Shaping a nanobody against the RRM domain of RNA-binding protein 47

Our target was an RRM domain of human RNA-binding protein 47: CRLFIGGIPKMKKREEILEEIAKVTEGVLDVIVYASAADKMKNRGFAFVEYESHRAAAMARRKLMPGRIQLWGHQIAVDWAEP

Our starting binder was this nanobody: QVQLVESGGGLVQAGGSLRLSCAASGLTISDADNAWFRRAPGKEREFVAAIDDDGGGTYYADSVKGRFTISRDHAKNTVSLQMNSLRPEDTAVYYCAAMKSTYLPSTGREVYSIYWGQGTRVTVSA

Backbone model:
Amino acid sequence: CRLFIGGIPKMKKREEILEEIAKVTEGVLDVIVYASAADKMKNRGFAFVEYESHRAAAMARRKLMPGRIQLWGHQIAVDWAEP
Amino acid sequence: QVQLVESGGGLVQAGGSLRLSCAASGLTISDADNAWFRRAPGKEREFVAAIDDDGGGTYYADSVKGRFTISRDHAKNTVSLQMNSLRPEDTAVYYCAAMKSTYLPSTGREVYSIYWGQGTRVTVSA
Repeated sequence: CRLFIGGIPKMKKREEILEEIAKVTEGVLDVIVYASAADKMKNRGFAFVEYESHRAAAMARRKLMPGRIQLWGHQIAVDWAEP
Repeated sequence: QVQLVESGGGLVQAGGSLRLSCAASGLTISDADNAWFRRAPGKEREFVAAIDDDGGGTYYADSVKGRFTISRDHAKNTVSLQMNSLRPEDTAVYYCAAMKSTYLPSTGREVYSIYWGQGTRVTVSA
């Protein structure tokens, strides 16, 4: 069960992203972050988050929906990557 | 004012192909990450494909990998999704998304904005 998360500051590292997501959601297994091809020190502004179960991912998606919570000082984008 | 308009949807038989296009105005496609999402009848919207703003890296949902190709045309300011070997389970409304960070001098922070198109319907018959 995987979510798409956009709105990630491009200088954030995988560990920082994982830490922030785990603070506000439960059941996080892993965060998949791809480095920018143009600058390997940066992420690409989005990531995928793997959750333990569909229920955990569904609850996380609700908490992260626009207008409900801010991360890194702004609203983030969230949607299903793999329901 | 940013606007995204999808086109190219329609009815196609299983095994067929369609090419979706997303035309942007008020936004330069190359300044944003672009993605396609889809929503099947009675289901949640789900990620399909993405292309990043700086290196042309592409990413695909497992269910479409090898069959769909996302691309950009900078001269036309469009993002496209080539859909091959279509299956009935690909039936959905397909949405284009553009995702852009903007620096706001007044706050000293980056603001991440997501722009959605209205969607184009794809129906794949058995």

Numbering runs sequentially along each chain, without an antibody scheme. No affinity was measured here, so every structure and outcome is a prediction.

The site was the target's sheet and its flanking loops. The binder's framework laid Phe37 and Phe47 against target Phe4 and paired Arg45 with target Asp79. CDR2 met the region from target Tyr34 to Phe46, while CDR3 lay near target Gly6, Gly7 and Ala77. Each step added mutations to the best design so far, the incumbent.

We began with Gly57 to Pro and Tyr112 to Trp in the binder, and predicted binding stayed about level. Pro57 rested on target Arg44. The larger ring at 112 left target Gly6, spread over Gly7 to Lys10, Gly45 and His74, and hydrogen-bonded to the Ile8 backbone. Those extra contacts brought no clear benefit, and the starting design stayed.

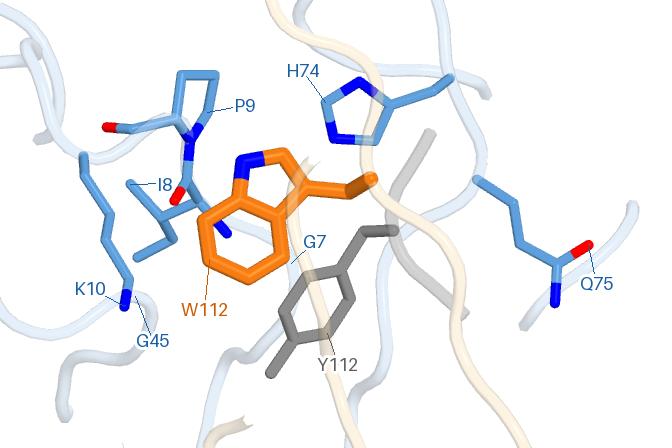
Tyr112 to Trp, with the old side chain gray, the new one orange, and target residues including Gly7, Ile8 and His74 blue. Throughout, dashed lines are the polar contacts of just the one model drawn; a bond that most other predictions lack is treated as absent in the text.

According to the prediction, the variant with Asp54 to Ile and Gly55 to Ala bound worse than the incumbent. It gave no reliable complex to inspect. Asp54 had hydrogen-bonded to target Ser36, which an isoleucine side chain cannot do, so that loss was a plausible cause.

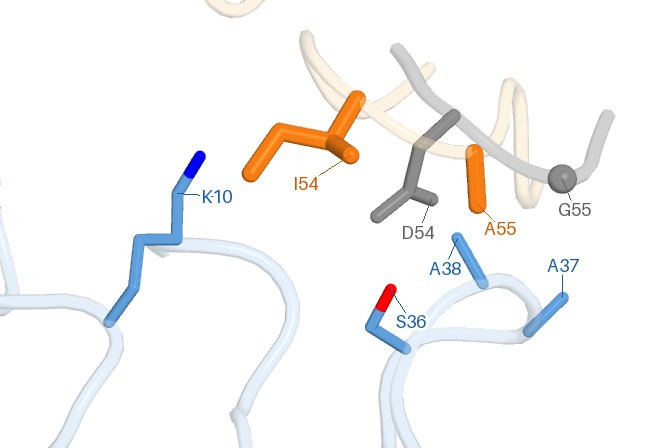
Asp54 to Ile and Gly55 to Ala beside target Ser36, Ala37 and Ala38.

When Met99 to Ile and Ile114 to Thr went ahead, the incumbent remained the better predicted binder. The original side chains had touched target Phe4 and Ala77, respectively. The variant's placement was uncertain, but shorter reach at 99 and more polarity at 114 may have suited this nonpolar patch poorly.

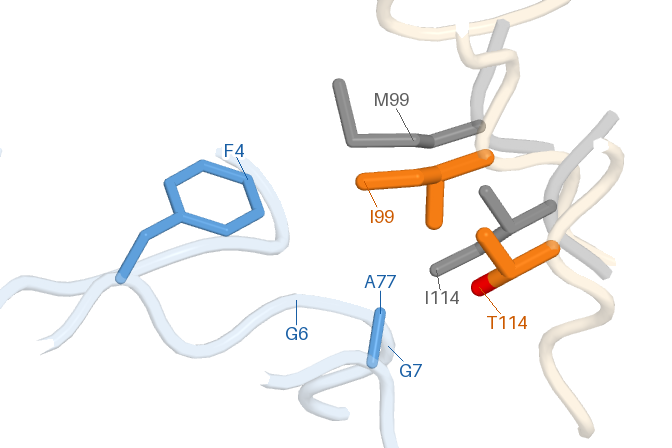
Met99 to Ile and Ile114 to Thr near target Phe4 and Ala77.

The computed effect of Asp33 to Gly with Tyr112 to Ser was negative, and no dependable pose emerged. Asp33 had only grazed the target, whereas Tyr112 had covered target Gly6 and Gly7. Glycines leave backbone exposed for a flat ring to lie on, and serine probably could not cover it as well.

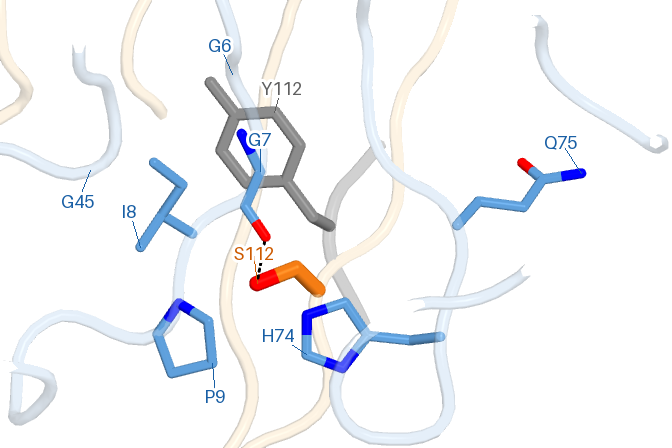
Tyr112 to Ser near target Gly6, Gly7 and His74.

With Asp33 to Asn and Asp54 to Glu, modelled binding hardly moved. Asn33 hydrogen-bonded to the backbone of target Arg44 and leaned on Phe46. Glu54 kept the bond to target Ser36 and added one to the Ala37 backbone. The contacts did not explain the tie, and neither mutation was kept.

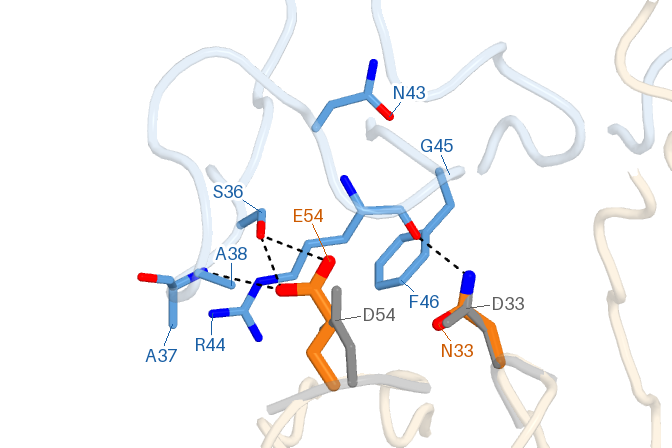
Asp54 to Glu and Asp33 to Asn with target Ser36, Ala37, Arg44 and Phe46.

The variant carrying Gly55 to Ala and Tyr112 to Phe was predicted to bind better than the incumbent. Ala55, like the glycine, only brushed target Ala37. Phe112 stayed on target Gly6 and Gly7 and also reached His74 and Ala77, suggesting that the ring settled in more closely without its hydroxyl. Both mutations were carried forward.

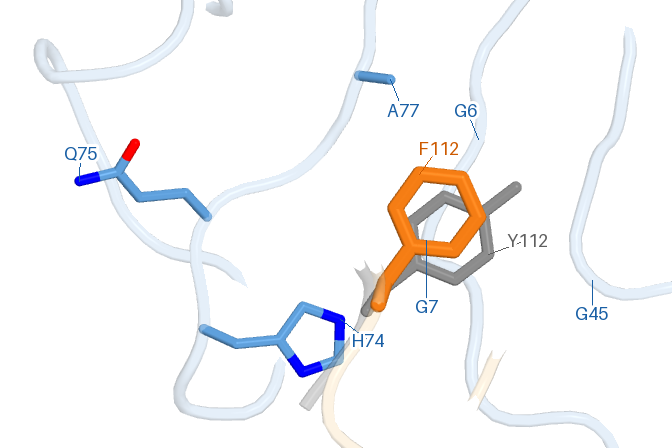
Tyr112 to Phe among target Gly6, Gly7, His74 and Ala77.

Once Gly57 to Gln and Phe112 to Asn were made, the new incumbent was still expected to be the stronger binder. The variant could not be placed with confidence. A small polar amide was probably a poor substitute for the ring spanning target Gly6, Gly7, His74 and Ala77, though Gln57 may have contributed.

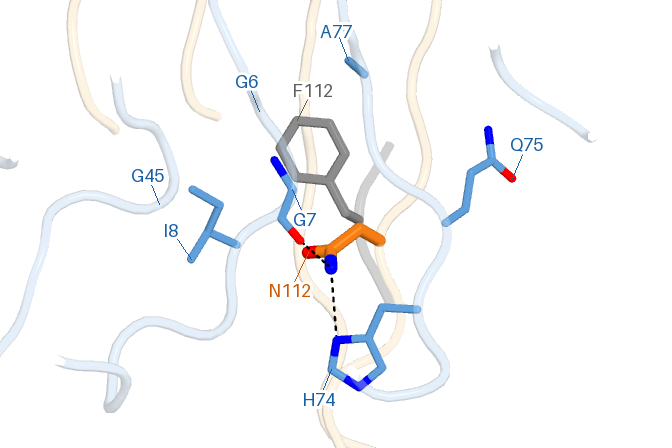
Phe112 to Asn beside target Gly6, Gly7, His74 and Ala77.

The predicted effect of Asp33 to Ser with Asp53 to Ile was strongly negative, leaving no trustworthy pose. Asp33 had been marginal, but Asp53 had formed a salt bridge with target Lys10. Replacing that lysine's charged partner with a hydrocarbon seemed the likelier problem.

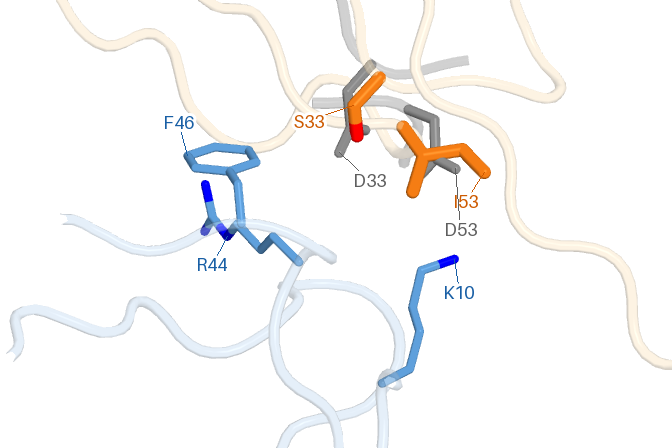
Asp33 to Ser and Asp53 to Ile near target Lys10, Arg44 and Phe46.

With Asp52 to Glu, Met99 to Phe and Thr102 to Gly, computed binding went up. Glu52 kept the salt bridge to target Arg44 and, being a methylene longer, also hydrogen-bonded to Ser36 and the Ala37 backbone. Phe99 held on to target Phe4 and added Ala77, while position 102 had no lasting contact before or after. Nearby, binder Tyr59 traded target Arg44 for Phe48, and the backbone of binder Thr58 bonded to that arginine. The credit could not be divided, and all three mutations entered the incumbent.

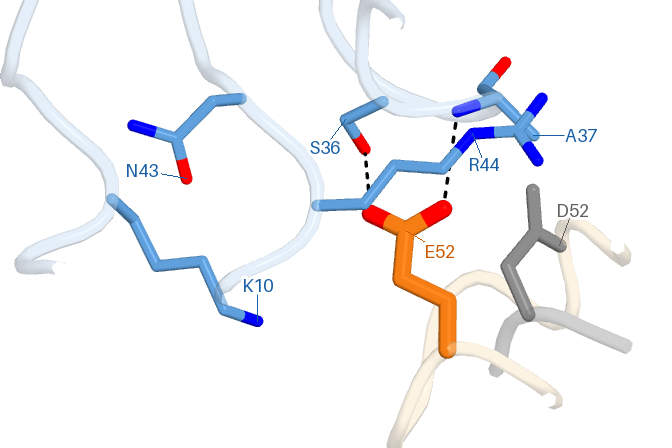
Asp52 to Glu with target Ser36, Ala37 and Arg44.

By the prediction, the variant with Gly57 to Glu and Phe112 to Gly bound far worse than this incumbent. Phe112 had by now been touching target Gly6, Gly7 and the stretch from His74 to Ala77. No credible complex resulted, but removing the side chain presumably left that surface bare.

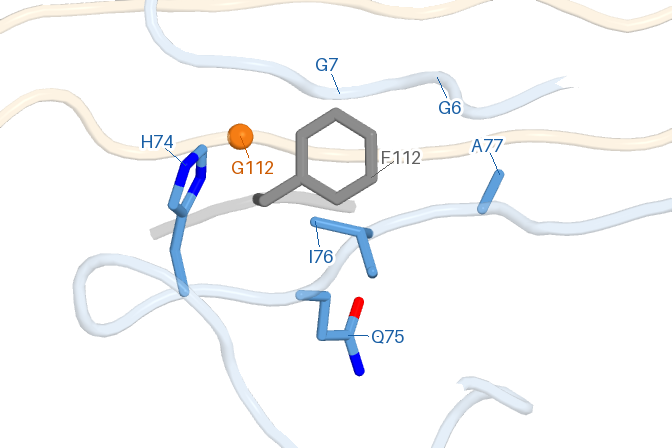
Phe112 to Gly near target Gly6, Gly7 and His74 to Ala77.

When Ala55 to Val, Glu110 to Val and Ile114 to Tyr went in, the incumbent was by far the better modelled binder. Ala55 had touched target Ala38, Glu110 had touched target His74, and Ile114 had nestled against target Pro66, Gln75 and Ala77. Crowding at 55 or 114 was possible, although there was no firm pose to check.

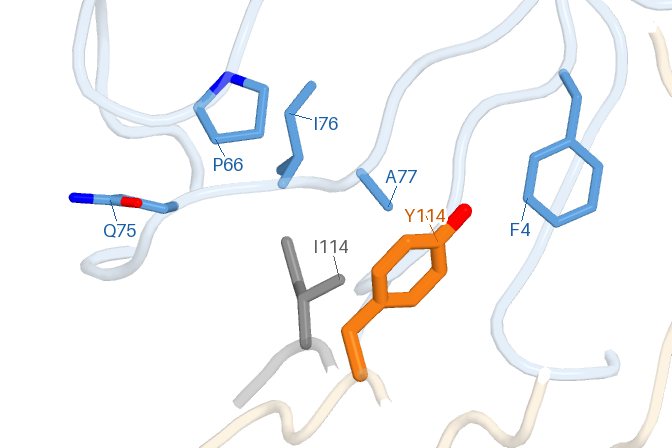
Ile114 to Tyr beside target Pro66, Gln75 and Ala77.

The effect of Thr58 to Gln with Phe99 to Ile on predicted binding was sharply negative, and the binding mode was unresolved. Thr58 had bonded to target Arg44 through its backbone, which glutamine could also offer. Suspicion therefore fell on losing the ring against target Phe4 and Ala77, especially as Ile99 had featured in an earlier setback.

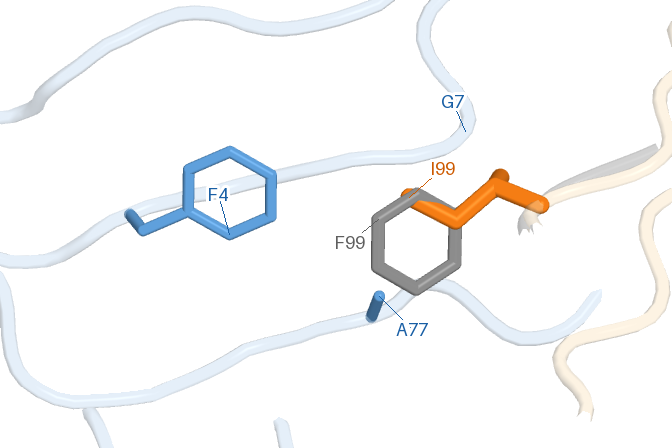
Phe99 to Ile, laid onto the earlier design's pose, near target Phe4 and Ala77.

With Glu52 to His and Tyr59 to Phe, expected binding fell steeply, and no convincing pose was found. Histidine could not reproduce the glutamate's salt bridge to target Arg44, and may also have lost the bonds to Ser36 and Ala37. Phe59 preserved the ring that had met target Tyr34, Phe46 and Phe48, so it looked the milder change.

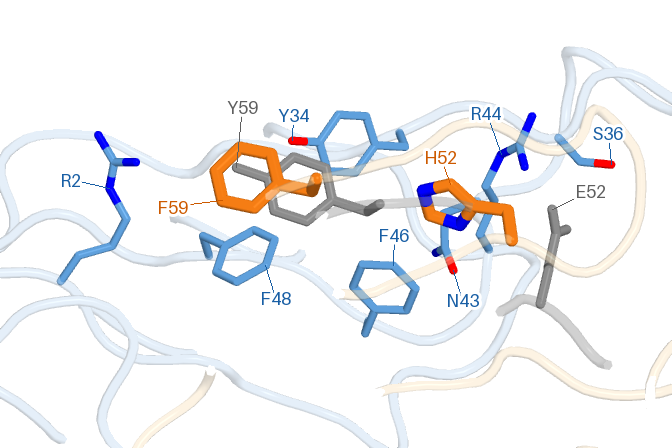
Glu52 to His and Tyr59 to Phe with target Tyr34, Ser36, Arg44, Phe46 and Phe48.

The variant combining Glu52 to His with Phe99 to Met was computed to bind far worse than the incumbent. Its placement, too, was doubtful. Methionine had sat against target Phe4 in earlier incumbents, so the loss of the acid facing target Arg44 again seemed the main cause, though giving up the ring at 99 may have added to it.

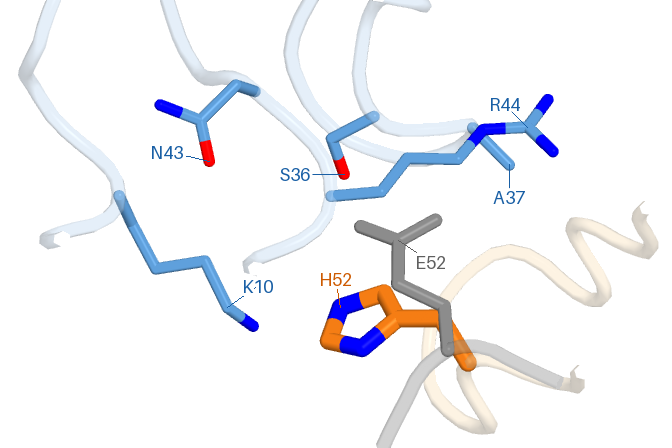
Glu52 to His, laid onto the earlier design's pose, near target Ser36, Ala37 and Arg44.

After Tyr59 to Asp and Phe112 to Ser, the incumbent remained the better predicted binder. Asp59 kept target Phe46 and Phe48 but lost Tyr34. Ser112 hydrogen-bonded to target His74 and the Gly7 backbone, yet let go of Gly6 and Gln75 to Ala77. The new polar bonds apparently did not repay the loss of both aromatic rings.

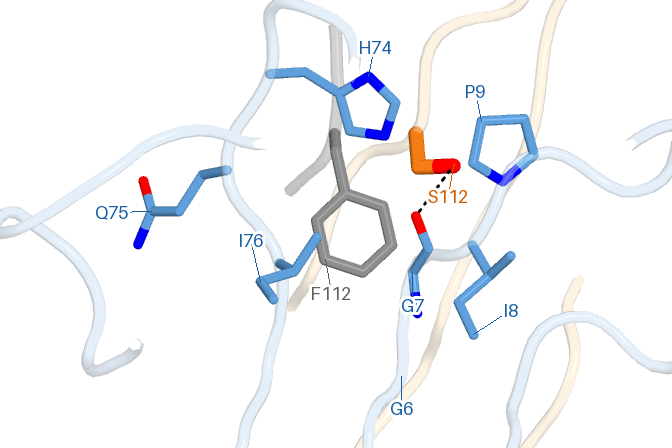
Phe112 to Ser beside target Gly6, Gly7 and His74.

The modelled effect of Asp33 to Pro with Ile114 to Leu was negative. In this incumbent Asp33 had a salt bridge to target Lys10, which proline exchanged for contact with Gly45 and Phe46. Leu114 retained target Ala77 but lost Pro66 and Gln75, and binder Phe112 slipped off target Gly6 and Gln75. Since leucine and isoleucine are isomers, side-chain shape may have mattered here.

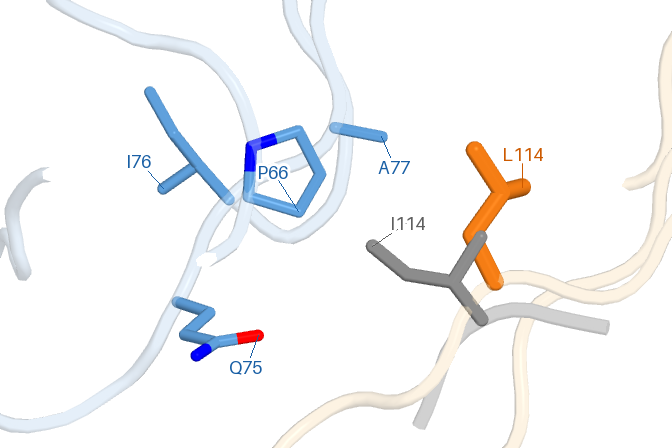
Ile114 to Leu near target Pro66, Gln75 and Ala77.

With Leu104 to Asp, Arg109 to Val and Phe112 to Tyr, predicted binding went down. Neither 104 nor 109 touched the target consistently, before or after. Tyr112 hydrogen-bonded to the backbone of target Ile8 but left Gly6 and Gln75 to Ala77, while binder Ile114 lost target Pro66 and Gln75. The hydroxyl may have drawn the ring out of its seat.

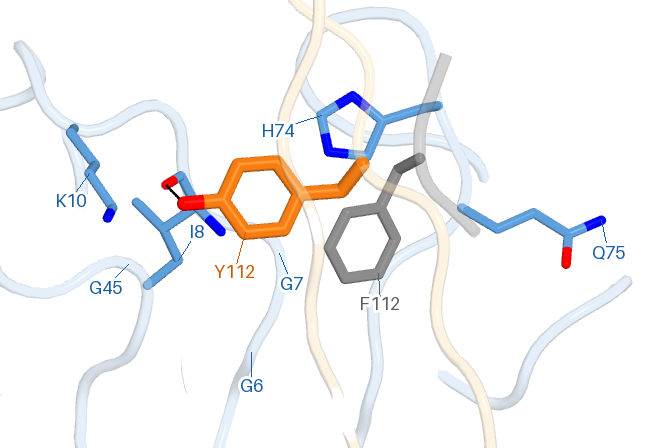
Phe112 to Tyr with target Gly7, Ile8 and His74.

According to the prediction, the variant with Asp33 to Asn and Tyr59 to His bound far better than the incumbent, and it took over. Asn33 exchanged the salt bridge to target Lys10 for a hydrogen bond to the Arg44 backbone and contact with Phe46. His59 stayed against target Tyr34 and Phe48 but left Phe46. Asn33 had earlier been part of a tie, so the gain may have depended on His59 or the intervening mutations. The contacts alone did not explain its size.

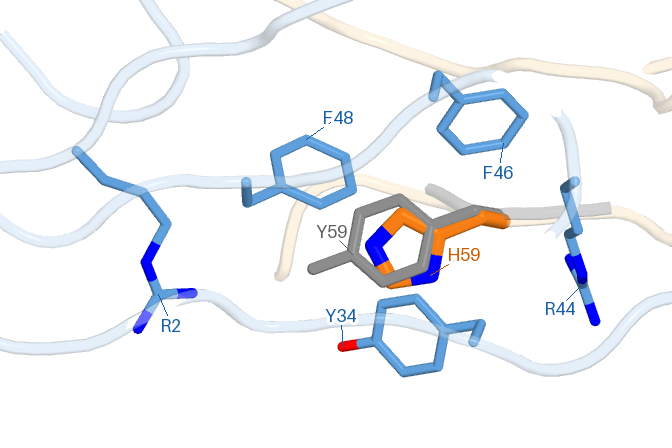
Tyr59 to His among target Tyr34, Phe46 and Phe48.

That design was the best overall, with a confidently modelled interface and far better predicted binding than the start. It carried Asn33, Glu52, Ala55, His59, Phe99, Gly102 and Phe112, and its sequence was: QVQLVESGGGLVQAGGSLRLSCAASGLTISDANNAWFRRAPGKEREFVAAIEDDAGGTHYADSVKGRFTISRDHAKNTVSLQMNSLRPEDTAVYYCAAFKSGYLPSTGREVFSIYWGQGTRVTVSA

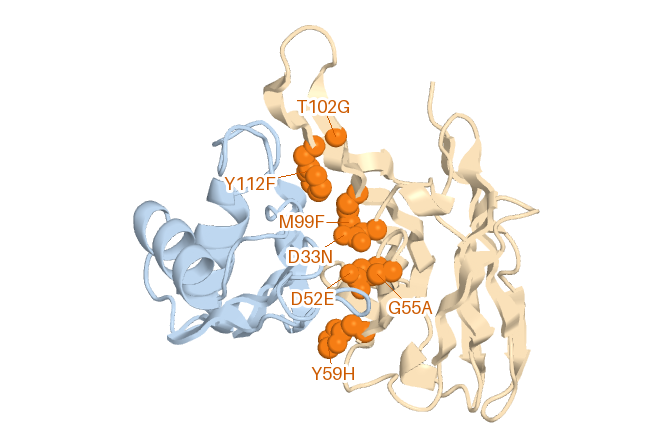
The whole final complex, with the target pale blue, the binder pale orange, and side chains that differ from the start as orange spheres.

So what did this target want? In the binder's CDR3, the predictions favored well-fitted nonpolar side chains: Phe112 across target Gly6, Gly7 and His74 to Ala77, Phe99 on target Phe4 and Ala77, and Ile114 against target Pro66, Gln75 and Ala77. In CDR2 they favored acids facing bases, with Glu52 at target Arg44 and Asp53 at target Lys10. They also favored the pairing of binder Asn33 and His59 around target Tyr34, Phe46 and Phe48. Framework Phe37, Arg45 and Phe47 still held the sheet, although they were never varied.

The predictions disfavored small or polar residues at binder position 112, isoleucine at 99, histidine at 52, isoleucine in place of the acids at 53 and 54, and each replacement tried for Ile114. Because mutations always came in groups, these preferences remained inferences. Taken together, they favored keeping the sheet covered and the charges paired over adding hydrogen bonds at the expense of packing.